# Designing a minibinder for the UPF0122 protein GXY21_00840

The target is GXY21_00840, a UPF0122 protein from Bacillota. The site considered here is a mostly helical surface that takes in a short loop.

Target sequence: MDNYSRAGILADIYGSLLTKKQFDTLCLYLYEDCSLYEISEKMGITRQAAHDIIKRSLNLLEDYEEKLAIYSKLLINRENENRIKSMILEDRIDEALTVLHEIVEN

Starting minibinder, 76 residues: SRARRRRDKALARLFAAKRDELKEKFEEQGYPIDLDMILDQIDEDPEAAEGFLDFLRQYLPDIAAIIEEDLDDEDD

A model of the two together, with the target as the first chain:
């Protein structure tokens, strides 16, 4: 399930960089939980073509993430946000500002 | 709506006009994005333009600026 969760997140981020056919096929697979047979019926393609499109689309998503690291950066930013919130709740304002400056400078 | 379709077409034309500049910037930065495929898709279906601009705004704002500069002029 972690692969489905990650793939869905990457599709949300990078989906506009896929062709319409790739994105529509991938959405049936990831969001609608369709089998390859159901996808083949809905898209009017063979099961092998559906499998190939999904595989290529998933590889493209990972290639984009490898080069752009948008999801990885979002995870880091979420962690930093949580640290800052925790520091503020504990009245550690100077420490929170230091972390914020590190995020902005980097 | 008709207003949305007009906006989509105007944005699609702007992407087409900036094609060479966008390609130069993508090559300069080494991005692995198939820009020709995306721009061709926008030419065929202007509705795709807003989604790509939203991606650029959110994730590649220096690239989005190439489009946004002329988009603001057109809106004025």

All structures and effects on binding here are computed predictions, not measurements. Every change is in the binder, and each variant is compared with its parent, the best design so far.

## Met37Thr and Gln41Trp

Problem: What do a smaller side chain at 37 and a bulkier one at 41 do in helix 2?

Solution: The pair is disfavored by the calculation. Neither this variant nor the starting design docks in a reliable position, so contacts cannot explain the difference.

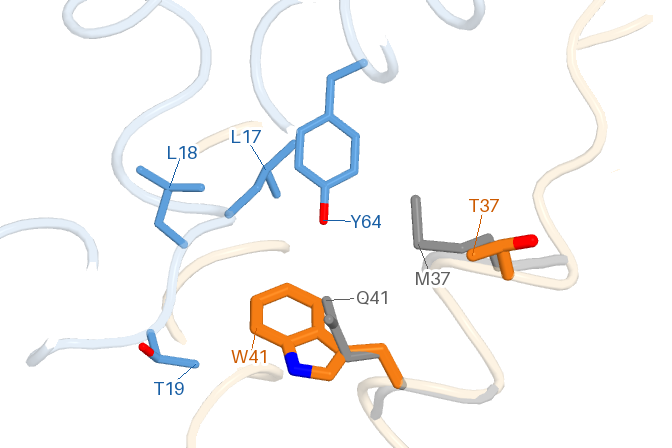
Gln41Trp and Met37Thr with the old binder laid onto the new pose, showing old side chains in gray, new ones in orange, and target Leu17, Leu18, Thr19 and Tyr64 in blue. Each close-up shows one of several predicted models, with close polar atoms joined by dashes; the discussion ignores those that don't recur across predictions.

## Asp43Glu and Ala48Gln

Problem: What follows from lengthening an acid in helix 2 and adding an amide in helix 3?

Solution: Predicted affinity rises, and this variant becomes the parent. The binder now has a defined placement, with Gln48 grazing target Leu18, Thr19 and Lys20, while Glu43 makes no consistent contact. Glutamine may reach polar groups around the target loop that alanine cannot, but neither change is tested alone.

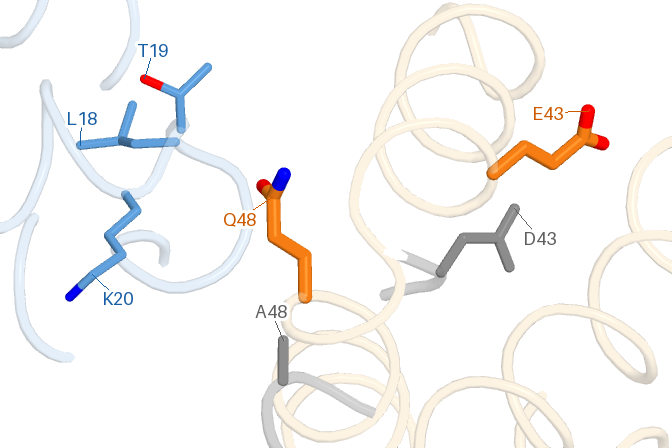
Ala48Gln and Asp43Glu, with target Leu18, Thr19 and Lys20.

## Met37Leu and Ile38Arg

Problem: How does helix 2 fare with leucine and arginine side by side?

Solution: The variant underperforms in silico. In the parent, Met37 brushes target Tyr64, and Ile38 brushes target Leu17 and Tyr64. With both changed, the docking becomes uncertain. A charge may be unwelcome beside those largely nonpolar residues, though Leu37 could also contribute.

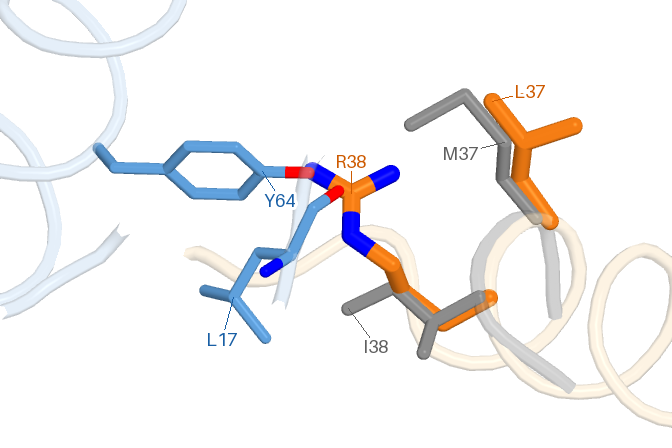
Ile38Arg and Met37Leu laid onto the parent's pose, with target Leu17 and Tyr64.

## Gln41Ala and Tyr59Phe

Problem: What happens when helix 2 gives up an amide and helix 3 a hydroxyl?

Solution: Together the changes are predicted to be deleterious. The parent's Gln41 lightly touches target Leu17 and Thr19, and its Tyr59 rests against target Ile13 and Ile70. The variant has no dependable placement, suggesting that at least one of these polar groups helps position the binder.

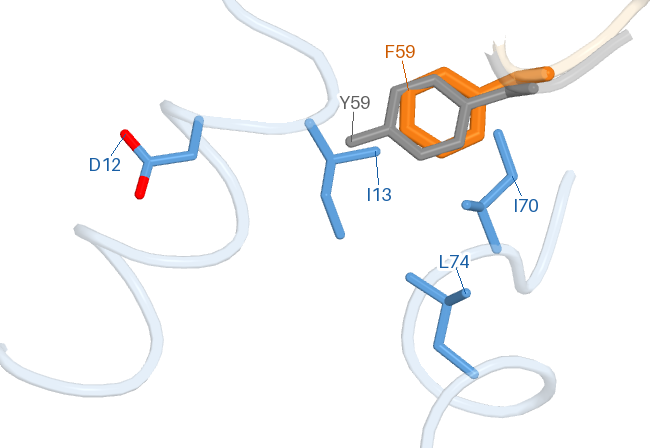
Tyr59Phe, with target Asp12, Ile13, Ile70 and Leu74.

## Gln58Arg

Problem: Does a positive charge at position 58 in helix 3 matter?

Solution: Gln58Arg is favored by the calculation and is carried forward. Neither glutamine nor arginine keeps a contact with the target here, so the contacts leave the gain unexplained.

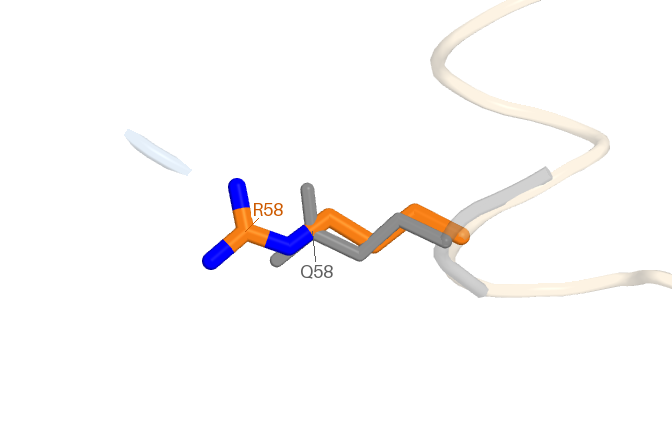
Gln58Arg, with no target residue near enough to draw.

## Pro32Tyr and Phe55Val

Problem: What comes of adding an aromatic ring to the loop before helix 2 while removing one from helix 3?

Solution: Predicted affinity falls sharply. In the parent, Pro32 lies against target Lys67, and Phe55 nestles among target Ile13, Tyr14, Leu17 and Ile70. The variant cannot be placed reliably. Valine is probably too short to cover that hydrophobic patch, although the loop change may share responsibility.

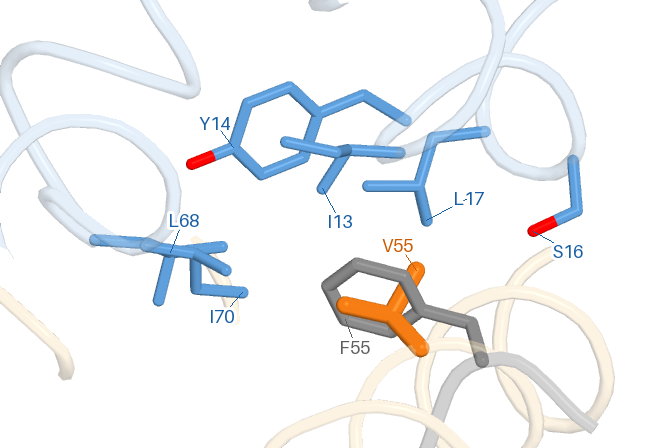
Phe55Val, with target Ile13, Tyr14, Ser16, Leu17, Leu68 and Ile70.

## Tyr59Ile

Problem: How does isoleucine compare with tyrosine at position 59 in helix 3?

Solution: It is strongly disfavored by the calculation. Tyr59 covers target Ile13 and Ile70, and replacing it is enough to leave the docking unresolved. Hydrophobicity alone seems insufficient, since a short, branched side chain lacks the reach and flat face of the ring, as well as its hydroxyl.

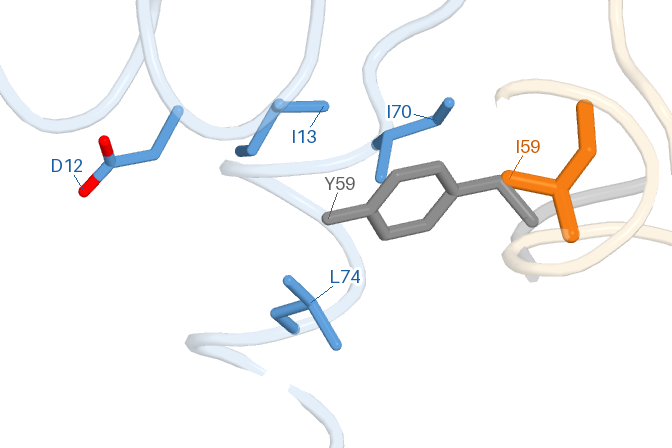
Tyr59Ile, with target Asp12, Ile13, Ile70 and Leu74.

## Gly51Asn

Problem: What is the effect of giving position 51 in helix 3 a side chain?

Solution: Gly51Asn underperforms in silico. The backbone of Gly51 hydrogen-bonds to target Ser16, whereas Asn51 only skims that residue. Glycine probably lets the helix approach closely enough to make the bond, and asparagine gets in the way.

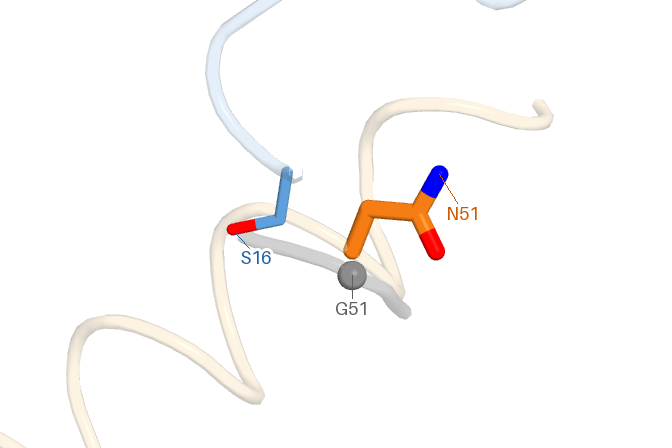
Gly51Asn, with target Ser16.

## Lys9Arg and Asp20Pro

Problem: How does the binder respond to arginine and proline at these helix 1 positions?

Solution: The pair is predicted to be highly deleterious. Neither position has a lasting target contact before or after, yet binder Tyr31 loses its packing against target Leu68. Proline lacks the backbone NH that a helix uses for hydrogen bonding, so a distortion spreading to the loop is plausible, though Arg9 cannot be ruled out.

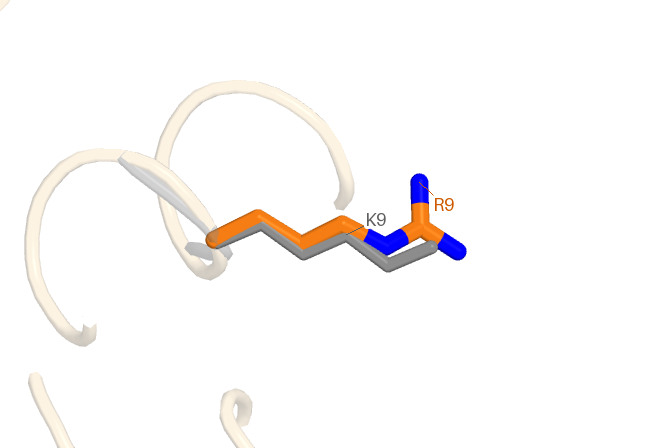
Lys9Arg with the old binder laid onto the new pose and no target residue close enough to show.

## Pro32Asp and Leu71Ile

Problem: What results from an acid in the loop before helix 2, together with isoleucine near the C-terminus?

Solution: Predicted affinity rises markedly, and both changes pass into the new parent. Asp32 lies against target Lys67 as proline did, and position 71 still has no consistent contact. Elsewhere, binder Ile38 now packs against target Leu17, and binder Gln41 hydrogen-bonds to that leucine's backbone. A less constrained loop may let helix 2 settle, and the acid may complement the lysine, but this variant does not separate the two changes.

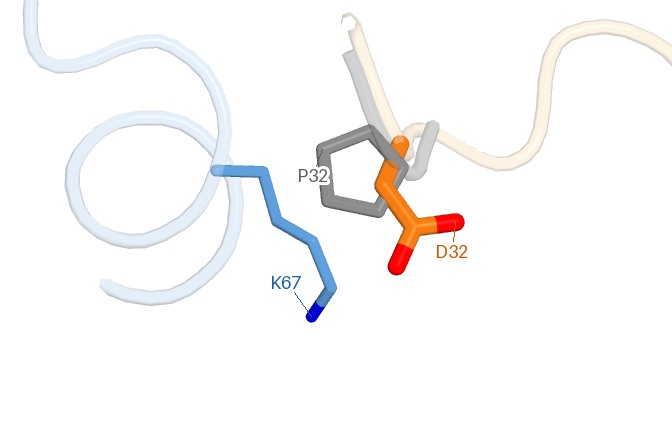
Pro32Asp, with target Lys67.

## Gln41Glu and Tyr59Ser

Problem: What do an acid at 41 in helix 2 and a small polar residue at 59 in helix 3 do?

Solution: The variant underperforms badly in silico. The parent's Gln41 bonds to the backbone of target Leu17 and leans on target Thr19, while its Tyr59 covers target Ile13 and Ile70. No reliable docking remains after the changes. Glutamate cannot donate a hydrogen bond to a backbone carbonyl, and serine offers little nonpolar surface, so either could account for the loss.

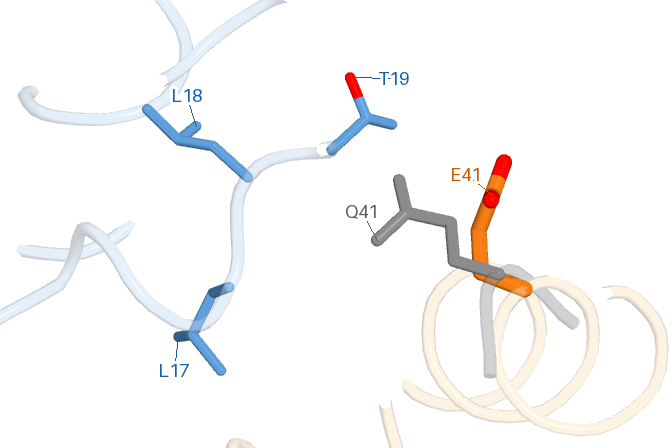
Gln41Glu, with target Leu17, Leu18 and Thr19.

## Phe55Leu and Tyr59His

Problem: How do leucine and histidine compare with these two larger residues of helix 3?

Solution: They are heavily disfavored by the calculation. Leu55 keeps target Tyr14, Leu17 and Ile70 but loses Ile13, while His59 still meets target Ile13 and Ile70. The binder shifts, giving up its contacts from Ile33 to target Tyr64 and from Ile38 and Gln41 to target Leu17. New packing against target Lys67, Leu68 and Lys73 apparently does not compensate. The larger rings may set how the whole binder sits.

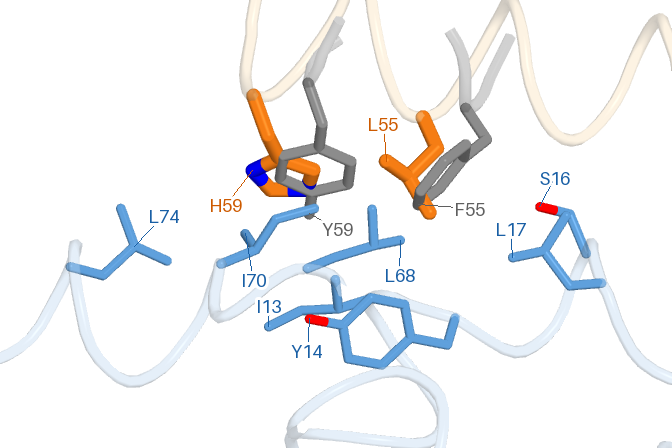
Phe55Leu and Tyr59His, with target residues including Ile13, Tyr14, Leu17 and Ile70.

## Ile38Arg

Problem: What does arginine at position 38 in helix 2 do on its own?

Solution: Predicted affinity falls steeply. Ile38 packs against target Leu17 and Tyr64, which Arg38 merely grazes. Binder Gln41 also loses its hydrogen bond and its contact with target Thr19, and binder Ile33 leaves target Lys67. A long, charged side chain seems to fit this nonpolar spot poorly and to unseat its neighbors.

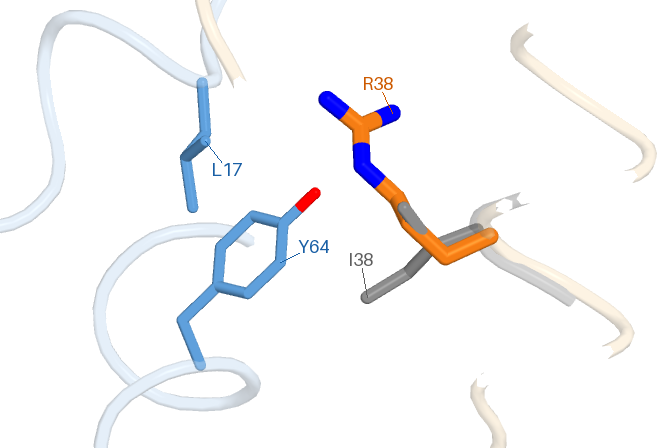
Ile38Arg with the old binder laid onto the new pose, beside target Leu17 and Tyr64.

## Asp32Gly and Ile71Leu

Problem: What happens with glycine at loop position 32 and leucine restored at 71?

Solution: The pair is predicted to be about neutral, and the parent stays. Gly32 touches target Lys67 more lightly than aspartate does, and position 71 again makes no regular contact. This variant differs from the earlier Pro32 parent only at position 32, which suggests that the large predicted gain came mainly from removing proline, with little need for the acid or Ile71.

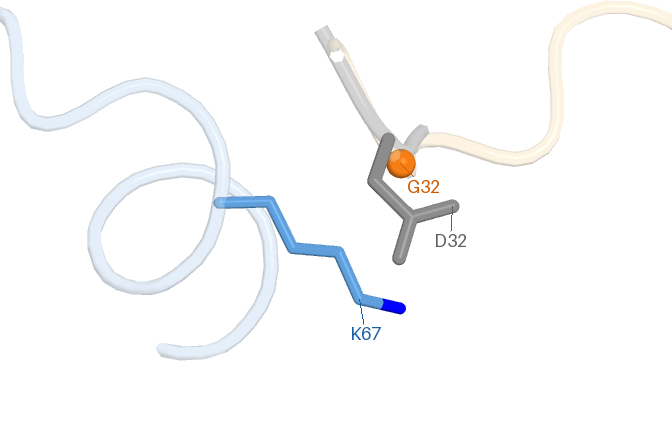
Asp32Gly, with target Lys67.

## Gln41Met and Phe55Ile

Problem: How does the binder fare with methionine at 41 in helix 2 and isoleucine at 55 in helix 3?

Solution: The combination is predicted to be strongly deleterious. Met41 cannot make glutamine's hydrogen bond and only brushes target Tyr64. Ile55 retains target Tyr14 and Leu17 but misses Ile13 and Ile70. The binder moves, with its Ile38 trading target Leu17 and Tyr64 for Leu68. The shift resembles that seen with Phe55Leu and Tyr59His, hinting that Phe55 helps fix the orientation, though neither variant isolates it.

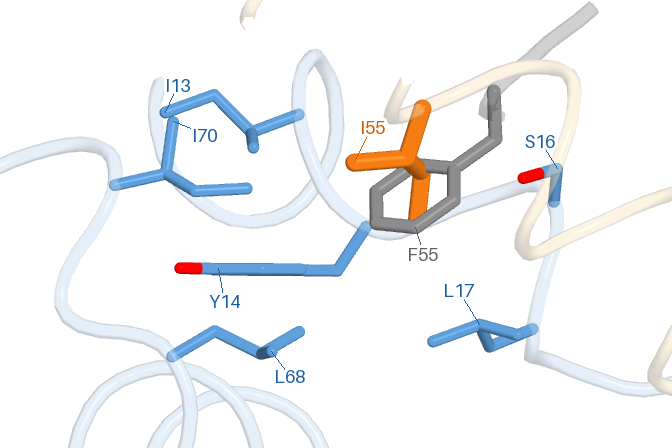
Phe55Ile, with target Ile13, Tyr14, Ser16, Leu17, Leu68 and Ile70.

## Asp32Pro and Gln48Glu

Problem: What follows from returning proline to the loop and placing an acid at 48 in helix 3?

Solution: This variant underperforms by a wide margin in silico. Pro32 contacts target Tyr64 and Leu68 as well as Lys67, but the binder shifts, losing the Gln41 hydrogen bond and the packing of Ile38 against target Tyr64. Where Gln48 bonds to the backbone of target Leu18, Glu48 just reaches target Lys20. Both a stiffer loop and the loss of a hydrogen-bond donor may contribute.

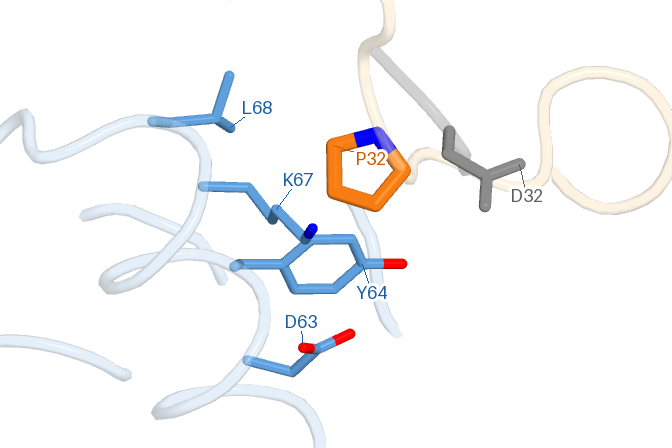
Asp32Pro with the old binder laid onto the new pose, beside target Asp63, Tyr64, Lys67 and Leu68.

## Asp32His and Phe52Tyr

Problem: What do histidine in the loop and an added hydroxyl at 52 in helix 3 bring?

Solution: The calculation strongly disfavors them. His32 has only a glancing contact with target Lys67. Tyr52 keeps phenylalanine's packing against target Leu17 and adds a hydrogen bond to target Tyr64, while binder Tyr31 gains one to target Lys73. However, binder Ile38 loses target Leu17 and Tyr64, and binder Gln41 loses its hydrogen bond. The hydroxyl may crowd out helix 2, although histidine's part is unresolved.

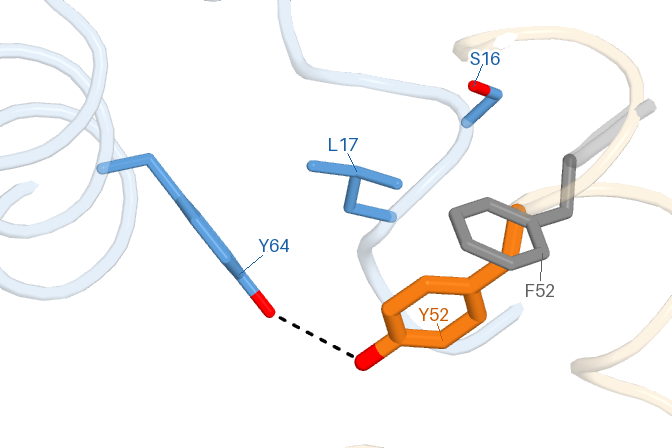
Phe52Tyr, with target Ser16, Leu17 and Tyr64.

## The final design

The best design is the variant that introduced Pro32Asp and Leu71Ile, which also carries Asp43Glu, Ala48Gln and Gln58Arg. It far outperforms the start in silico, and its interface is predicted with confidence.

Final sequence: SRARRRRDKALARLFAAKRDELKEKFEEQGYDIDLDMILDQIEEDPEQAEGFLDFLRRYLPDIAAIIEEDIDDEDD

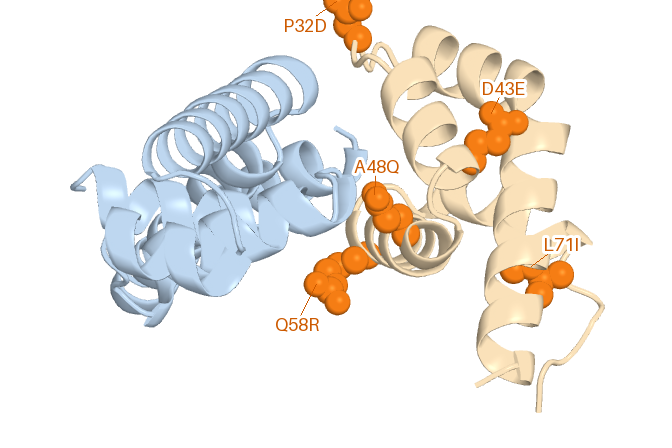
The final complex, with the target pale blue, the binder pale orange and side chains that differ from the start as orange spheres.

## What this target wants

The predictions favor hydrophobic cover for the target's helices. Binder Phe55 and Tyr59 supply large rings over target Ile13 and Ile70, with Phe55 also reaching target Tyr14 and Leu17. Binder Phe52 and Ile38 add nonpolar packing around target Leu17, while binder Tyr31 and Ile33 between them cover target Tyr64, Lys67 and Leu68.

Beside this patch, the favored design uses the amides of Gln41 and Gln48 to bond to the backbone of target Leu17 and Leu18, and Gly51 to approach target Ser16. Aspartate and glycine both appear to suit binder position 32.

Single changes argue against arginine at binder position 38, asparagine at 51 and isoleucine at 59. With less certainty, paired changes argue against smaller residues at 55, replacing either interface glutamine, tyrosine at 52, and proline at 32 or within helix 1. Variants that gain new contacts while displacing Ile38 and Gln41 are consistently disfavored by the calculation.